# A nanobody against a Sporomusa CAP domain protein

The binder covered a surface of a CAP domain-containing protein from Sporomusa where an aromatic-rich loop, a stretch of strands and neighboring helices met.

Target sequence, possibly one domain of the full protein: MNKDRADNGLTALKSNVQLTKLAEDYAQDMIKRGYFSHYNPEGLSPFQRMNNAGITYKTAGENLAINTSVAAAEKAFMNSSGHRANILNSTYTDVGVGVVRSPGGSVYVVQEFISK

Starting nanobody: QVQLVESGGGLVQAGGSLRLSCAASGRTSSIDTMGWFRQAPGKEREFVAAIRWRSGRTYYADSVKGRFTISRDNAKNTVYLQMNSLKPEDTAVYYCAAEIVTEYGGSLTATMYWGQGTQVTVSS

Structure prediction before any mutation:
């Protein structure tokens, strides 16, 4: 992630403990309840989940992937225009990354981005 | 790539109604969810309503429950937002959102696509 930003002339995103916990919790929830979406089964979007966690921001974004490894997920993100745009958004200042392996062996990757 | 085009915004008096439409075009075969968000000047973008494309299950923000209704026409790849009993605090730019789930190189990824927005202004 930050290597890709550096390669594109952008400053590194700061690792954010609140965003990392949010991302890990969401990855675990998707595995536990068997879904894959920016909206959980209750219909909560990334913005509502951040608000519920007491996270404040000017703008926010989220990337989701299921893959065999974190490196494969990052490659897939960079080959998707929507996901690449989040990674390369010059407005974002903070990121949290959740990486959770499912019982079936797949890796769920969640990236949470904010600007302060 | 998916394009979203909103329509139906405008100026309305408090207590009035508007109906927003959002048509999706392009690679629409994997639409999983469509919905509406809104953003007032100086405020965070907030969730309004969403509909699961296949099941038709709906979700609403507490602030709009009972006043707004989301619906869809799967054949037209179009989502609608009926807004009744409008209040000045409903004034915002309304954005259509579509969640597309795609596969790339053995990865499954979920992407949110956004429209350009349509202005809704509710006068008191």
């Amino acid at each position: 992630m930050n290597k890709d930003r550096a390669d594109n002339g952008l400053t590194a995103l700061k690792s954010n403990v609140q965003l990392t916990k949010l991302a890990e919790d969401y990855a675990q929830d998707m595995i536990k309840r068997g879904y894959f979406s920016h909206y959980n089964p209750e219909g909560l979007s990334p913005f509502q989940r951040m608000n519920n966690a007491g996270i404040t921001y000017k703008t926010a974004g989220e990337n989701l992937a299921i893959n065999t490894s974190v490196a494969a997920a990052e490659k897939a993100f960079m080959n998707s225009s929507g996901h690449r745009a989040n990674i390369l958004n010059s407005t974002y200042t903070d990121v949290g990354v959740g990486v959770v392996r499912s019982p079936g062996g797949s890796v769920y990757v969640v990236q949470e981005f904010i600007s302060k | 790539q998916v394009q979203l085009v909103e329509s139906g915004g405008g100026l309305v008096q408090a207590g009035g109604s508007l109906r927003l439409s959002c048509a999706a075009s392009g690679r629409t075969s994997s639409i999983d969810t469509m919905g509406w968000f809104r953003q007032a000047p100086g405020k965070e973008r907030e969730f309004v309503a969403a509909i699961r494309w296949r099941s038709g299950r709906t979700y609403y923000a507490d602030s709009v429950k009972g006043r707004f209704t989301i619906s869809r026409d799967n054949a037209k790849n179009t989502v609608y937002l009926q807004m009744n009993s409008l209040k000045p605090e409903d004034t915002a730019v309304y954005y259509c959102a579509a969640e597309i789930v795609t596969e790339y190189g053995g990865s499954l990824t979920a992407t949110m696509y956004w429209g350009q927005g349509t202005q809704v202004t509710v006068s008191s």

All structures and binding outcomes here were computed, and none was measured. Numbering runs sequentially along each chain rather than by an antibody scheme. Replaced residues belong to the binder, and their contact partners to the target. Each variant was built on, and compared with, the best design so far, called the current lead.

## CDR3 and CDR2 across the strands and aromatic loop

In Leu108Val/Thr109Ser, both replacements fell in CDR3, where Leu108 lay against Phe36 and Ile66, and Thr109 against Ala65 and His83. Predicted affinity was lower than for the starting design. Val108 kept a backbone hydrogen bond to Ile66 but no longer packed against it, and Ser109 lost His83. The shorter side chains probably filled this surface less well.

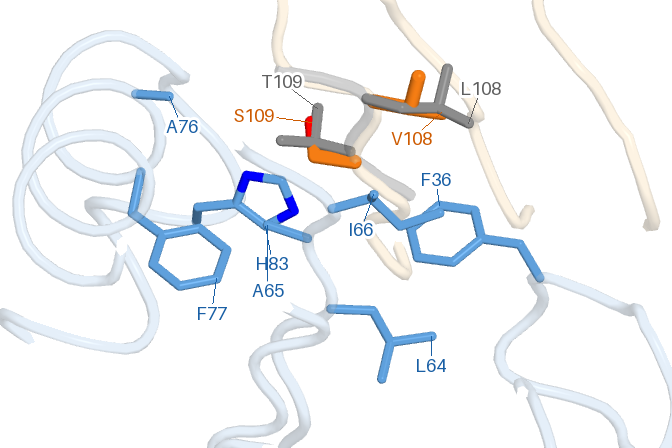
Leu108Val/Thr109Ser near target Phe36, Ile66 and His83, with old side chains gray, new ones orange and target residues blue. In every panel, a dashed line is a polar contact in that particular model; the text follows the consensus of the predictions, so the two can differ.

Arg52His/Ser107Val replaced a CDR2 arginine that hydrogen-bonded to Ser37 and the backbone of Tyr39 and Asn40, and a CDR3 serine bonded to Asn67. Swapping these in gave a weaker predicted binder. His52 made no lasting contact, while Val107 shifted to Thr68, Ala72 and Ala76. Histidine lacks arginine's reach and valine has no hydroxyl, so either could have been responsible.

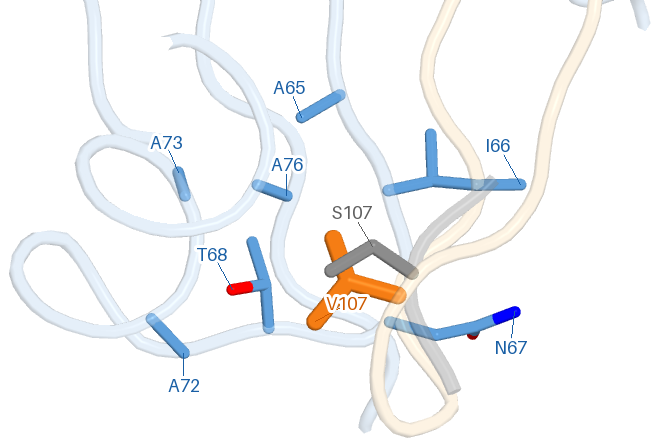
Ser107Val beside target Asn67, Thr68, Ala72 and Ala76.

Glu99Asp/Met112Phe altered CDR3 where Glu99 bonded to Ser37 and the His38 backbone, and Met112 rested on His38 and Tyr39. Computed affinity turned out lower. Asp99 kept those bonds and Phe112 additionally reached target Phe47, although binder Glu44 left target Tyr57. These contacts did not clearly explain the decline.

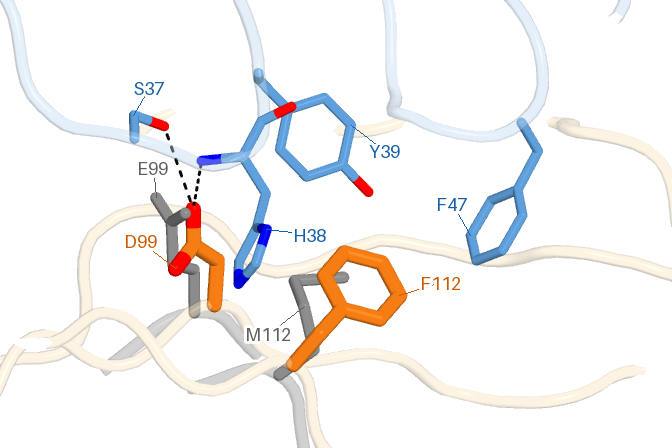
Glu99Asp/Met112Phe with target Ser37, His38, Tyr39 and Phe47.

Arg52Tyr/Tyr104Phe removed the arginine's bonds to the Ser37 loop, along with the CDR3 hydroxyl of Tyr104, a residue that touched Ala76 and bonded to Asn79. Against the current lead, predicted binding was worse. The nanobody adopted a different pose, with Tyr52 on Leu44 and Gln48, and Phe104 on Ser81 and Gly82. Losing polar anchors may have allowed the move.

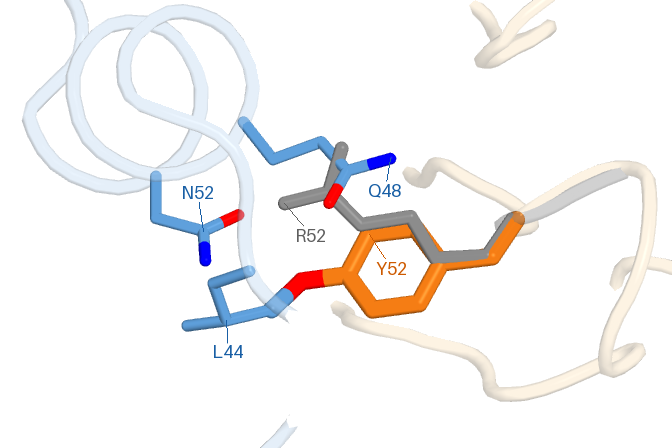
Arg52Tyr near target Leu44, Gln48 and Asn52, with the old binder laid onto the new pose.

## Position 109 between strand and helices

Thr109Ser, alone this time, took a methyl group from the residue touching Ala65 and His83. It shifted predicted binding unfavorably. Ser109 only grazed Phe36, Leu64, Ala65 and His83, suggesting that this largely nonpolar recess needed more filling.

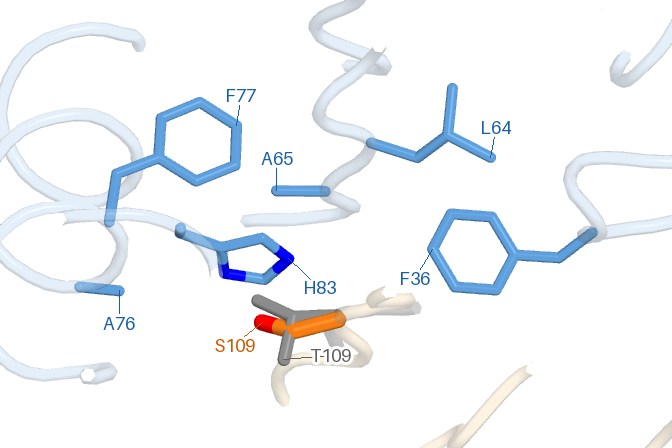
Thr109Ser among target Phe36, Leu64, Ala65 and His83.

Thr109Met put a longer, flexible side chain at the same spot by Ala65 and His83. Its predicted affinity was higher than the current lead's. Met109 reached Ala76, Phe77 and Ser80 while keeping His83, probably burying nonpolar surface beyond threonine's reach. Binder Thr111 traded its bond to His83 for one to the Glu62 backbone, and binder Gln39 gained a bond to the backbone of target Lys58. This variant became the current lead.

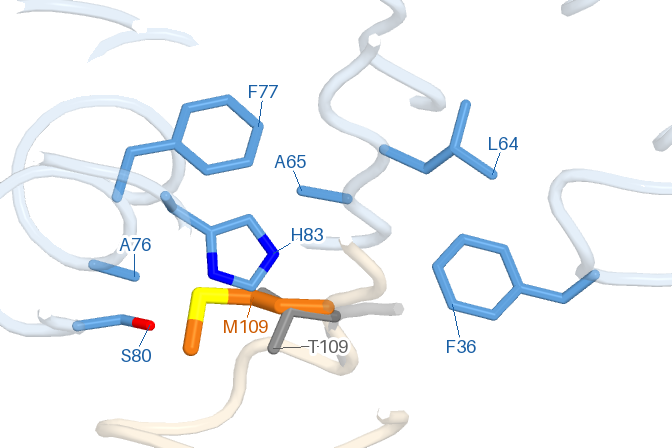
Thr109Met with target Ala76, Phe77, Ser80 and His83.

## CDR2 along the aromatic loop

Arg52Leu placed a nonpolar side chain where arginine bonded to Ser37 and the Tyr39 backbone. The swap left a much weaker predicted binder, which could not be placed reliably on the target. Leucine's side chain donates no hydrogen bonds. Together with the histidine and tyrosine variants, this suggested a need for a long donor.

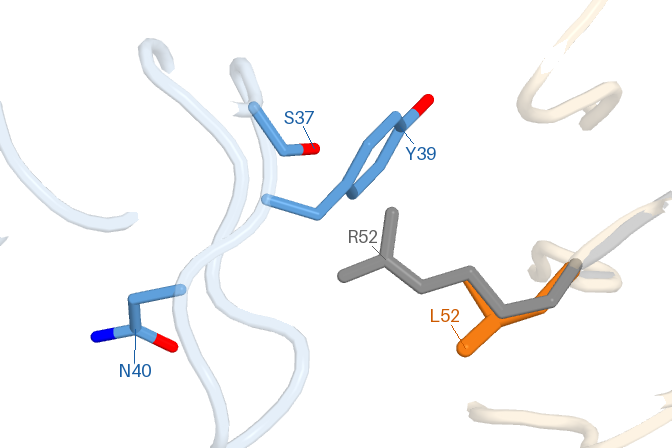
Arg52Leu laid onto the earlier pose, near target Ser37, Tyr39 and Asn40.

Tyr59Gln removed a CDR2 ring that lay over Glu42 and Gly43. Modelled affinity fell sharply. Gln59 touched only Gly43, and the binder's framework lost its bonds to the Tyr57 and Lys58 backbone. A flat ring probably covered this turn better and steadied the nanobody.

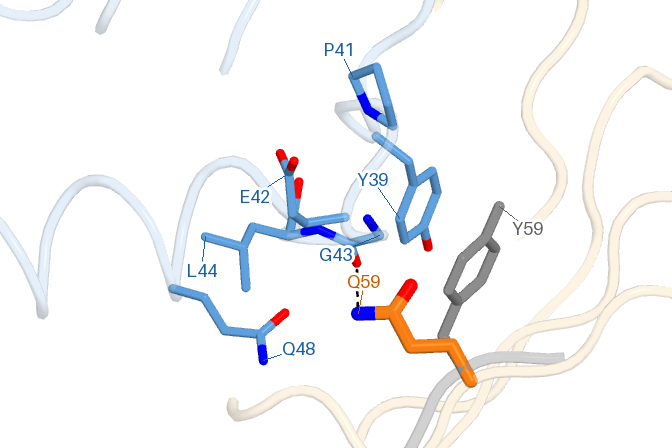
Tyr59Gln beside target Pro41, Glu42 and Gly43.

## The end of CDR3 around target His38

Ala110Tyr/Thr111Gln enlarged two closely held residues. Ala110 sat against Phe36, His38 and Leu64, its backbone bonded to His38, Leu64 and His83. Thr111 bonded to His38, Glu62, Asn63 and Asn86, and touched Gly82 and His83. Predicted binding was far worse than the current lead's, and no dependable pose emerged. Crowding at either position was a plausible cause.

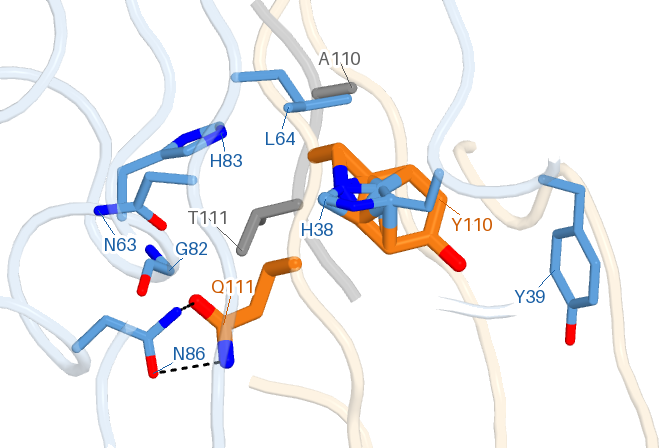
Ala110Tyr/Thr111Gln with target His38, Asn63, Leu64 and His83.

Met112Tyr introduced a rigid ring where methionine lay against His38 and Tyr39. In the current lead, it moved predicted binding very unfavorably and left the docking uncertain. Since the earlier phenylalanine variant also declined, methionine's flexibility may have suited this space better than a ring.

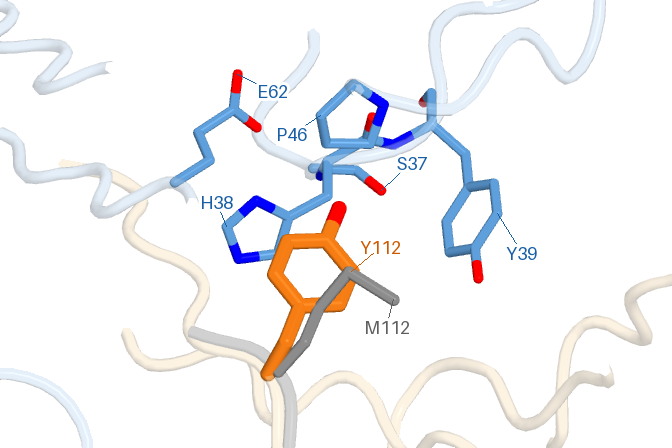
Met112Tyr laid onto the earlier pose, near target His38, Tyr39 and Glu62.

Thr111Asn/Met112Tyr paired that ring with an amide in place of the threonine bonded to Glu62, Asn63 and Asn86. Predicted affinity was far below the current lead's, again without a trustworthy pose. Tyr112 alone had done as much, so little could be learned about Asn111.

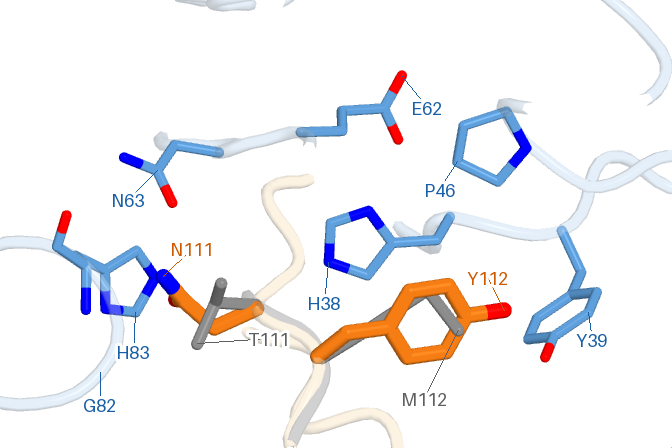
Thr111Asn/Met112Tyr laid onto the earlier pose, near target His38, Tyr39, Glu62 and Asn63.

## CDR1 and CDR3 at the rim

Asp32Tyr/Ser107Asn changed a CDR1 aspartate with no persistent contact and the serine bonded to Asn67. Swapping in the pair gave a stronger predicted binder. Tyr32 settled against Ser37, while Asn107 stayed against Asn67 without the hydrogen bond. The added aromatic contact may have helped, but neither replacement was tested alone. Both joined Met109 in the current lead.

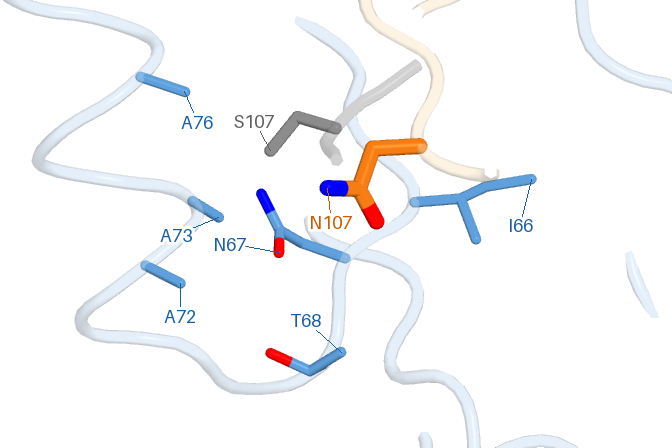
Ser107Asn near target Ile66, Asn67 and Thr68.

## Around target Tyr39 and His83

Thr33Asp/Thr111Arg put charges at a CDR1 threonine touching Tyr39 and at the threonine bonded to Glu62, Asn63 and Asn86. Computed affinity turned out much lower, with no reliable placement. Burying a carboxylate against an aromatic ring, or fitting arginine into threonine's space, could each have been costly.

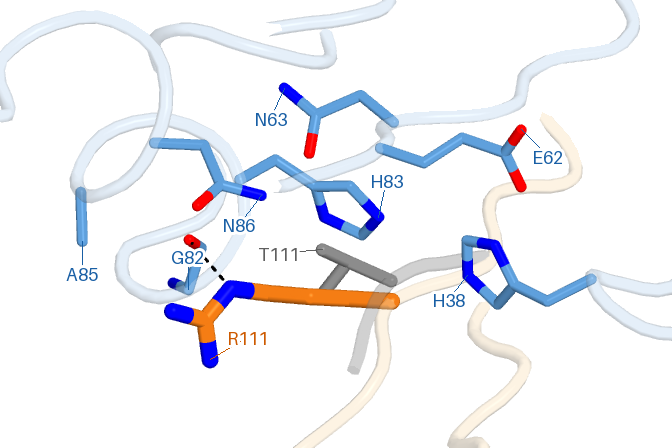
Thr111Arg among target His38, Glu62, Asn63, His83 and Asn86.

Ala50Ile/Thr111Ala enlarged a CDR2 alanine facing Tyr39 and removed the hydroxyl from the Thr111 network. The prediction was far worse than for the current lead. Ala111 retained only contact with His83. Ile50 still touched Tyr39, but binder Phe47 no longer did. Lost hydrogen bonds, crowding around Tyr39, or both could have accounted for this.

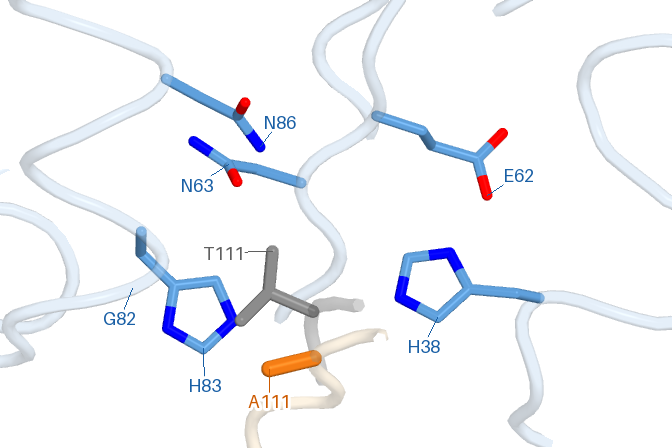
Thr111Ala with target Glu62, Asn63, His83 and Asn86.

Ala110Ile added branched bulk against Phe36, His38 and Leu64. On its own, it shifted predicted binding strongly for the worse. Ile110 kept those contacts and added Ser37, but its backbone bond to Leu64 disappeared, as did binder Thr111's to His38. The larger side chain probably pried CDR3 away from the strand.

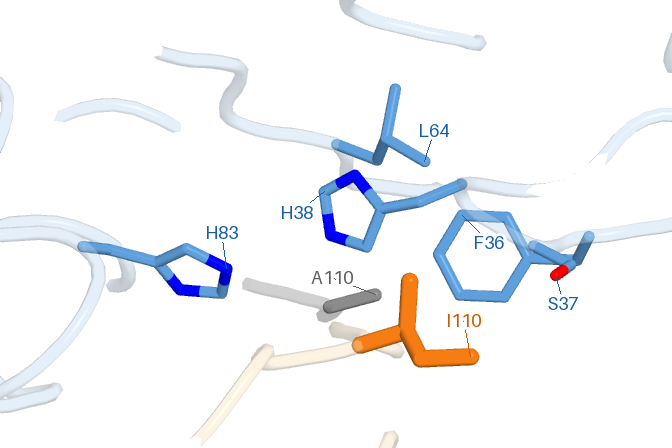
Ala110Ile among target Phe36, Ser37, His38, Leu64 and His83.

Met109Val/Ala110Thr shortened the methionine touching Ala76, Phe77 and His83, and enlarged the alanine beside His38 and Leu64. Predicted affinity was much lower than the current lead's. Val109 exchanged Ala76 for Ala65, while Thr110 preserved alanine's contacts and backbone bonds. Shallower filling at 109 or crowding at 110 was plausible, though the modest contact changes hardly explained so large a drop.

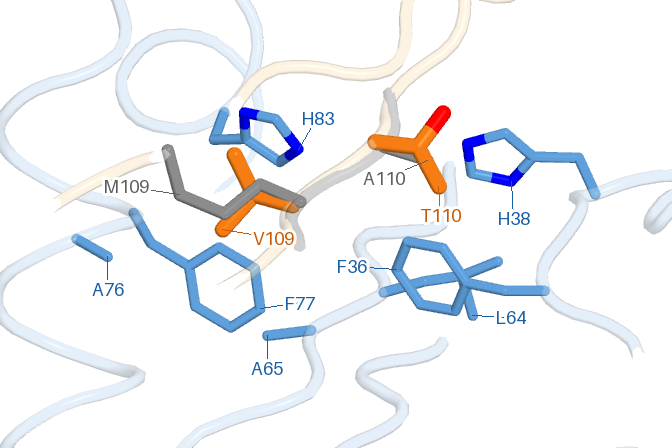
Met109Val/Ala110Thr with target His38, Leu64, Ala76, Phe77 and His83.

Glu99Trp/Thr111Asn replaced the glutamate bonded to Ser37 and the His38 backbone, and the threonine bonded to Asn63 and Asn86. The swap produced a far weaker predicted binder with no credible pose. Tryptophan is bulky and cannot accept hydrogen bonds as a carboxylate does, but Asn111 may also have contributed.

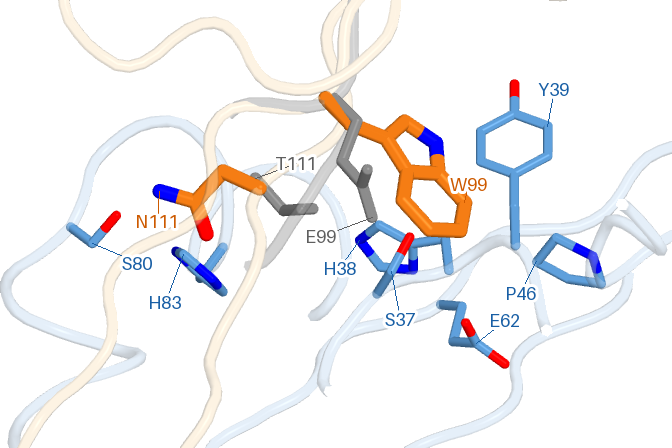
Glu99Trp/Thr111Asn laid onto the earlier pose, near target Ser37, His38, Tyr39 and Glu62.

Gly35Arg added a long, charged side chain at a CDR1 glycine that just brushed Tyr39. Modelled affinity turned out far lower, and the binder's position became uncertain. Glycine probably left room that the target's ring needed.

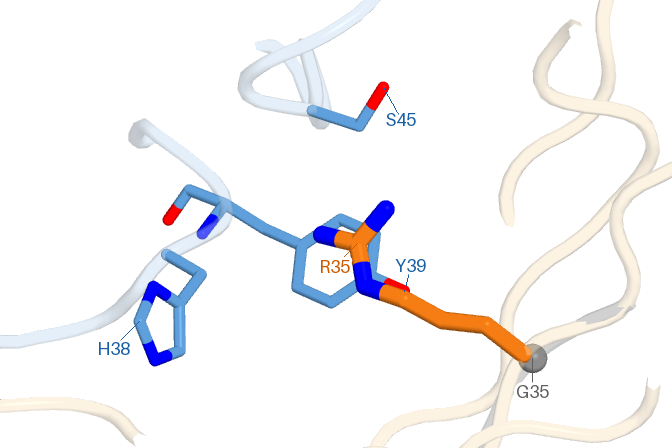
Gly35Arg laid onto the earlier pose, near target His38, Tyr39 and Ser45.

## What the target wants from a binder

The best design carried Asp32Tyr/Ser107Asn/Thr109Met. It was predicted to bind far better than the start, with a confidently modelled interface.

Final nanobody: QVQLVESGGGLVQAGGSLRLSCAASGRTSSIYTMGWFRQAPGKEREFVAAIRWRSGRTYYADSVKGRFTISRDNAKNTVYLQMNSLKPEDTAVYYCAAEIVTEYGGNLMATMYWGQGTQVTVSS

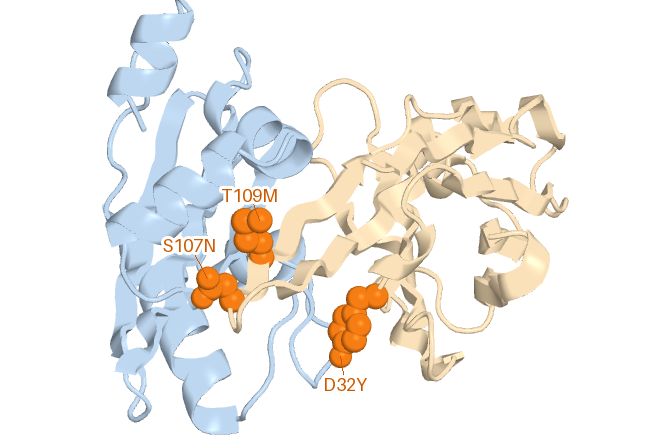
The final complex, with the target pale blue, the binder pale orange and side chains that differ from the start as orange spheres.

The predictions favored a CDR3 whose backbone paired with target Leu64 and Ile66. Along it, they favored leucine at 108, a long nonpolar methionine at 109 reaching target Ala76 and Phe77, and a small alanine at 110. Thr111 suited the polar site by target Glu62, Asn63 and Asn86, although it was never replaced alone.

At the aromatic loop, the predictions favored Arg52 as a long hydrogen-bond donor, Glu99 as an acceptor and the Tyr59 ring over target Glu42 and Gly43. Target Tyr39 was enclosed by binder Thr33, Phe37, Phe47, Ala50 and the flexible Met112, with Gly35 apparently leaving it room. Tyr32 and Asn107 were supported only as a pair.

The predictions argued against bulk at 35 or 110, rings at 112, a short side chain at 109, and giving up the hydrogen bonds at 52 or the ring at 59.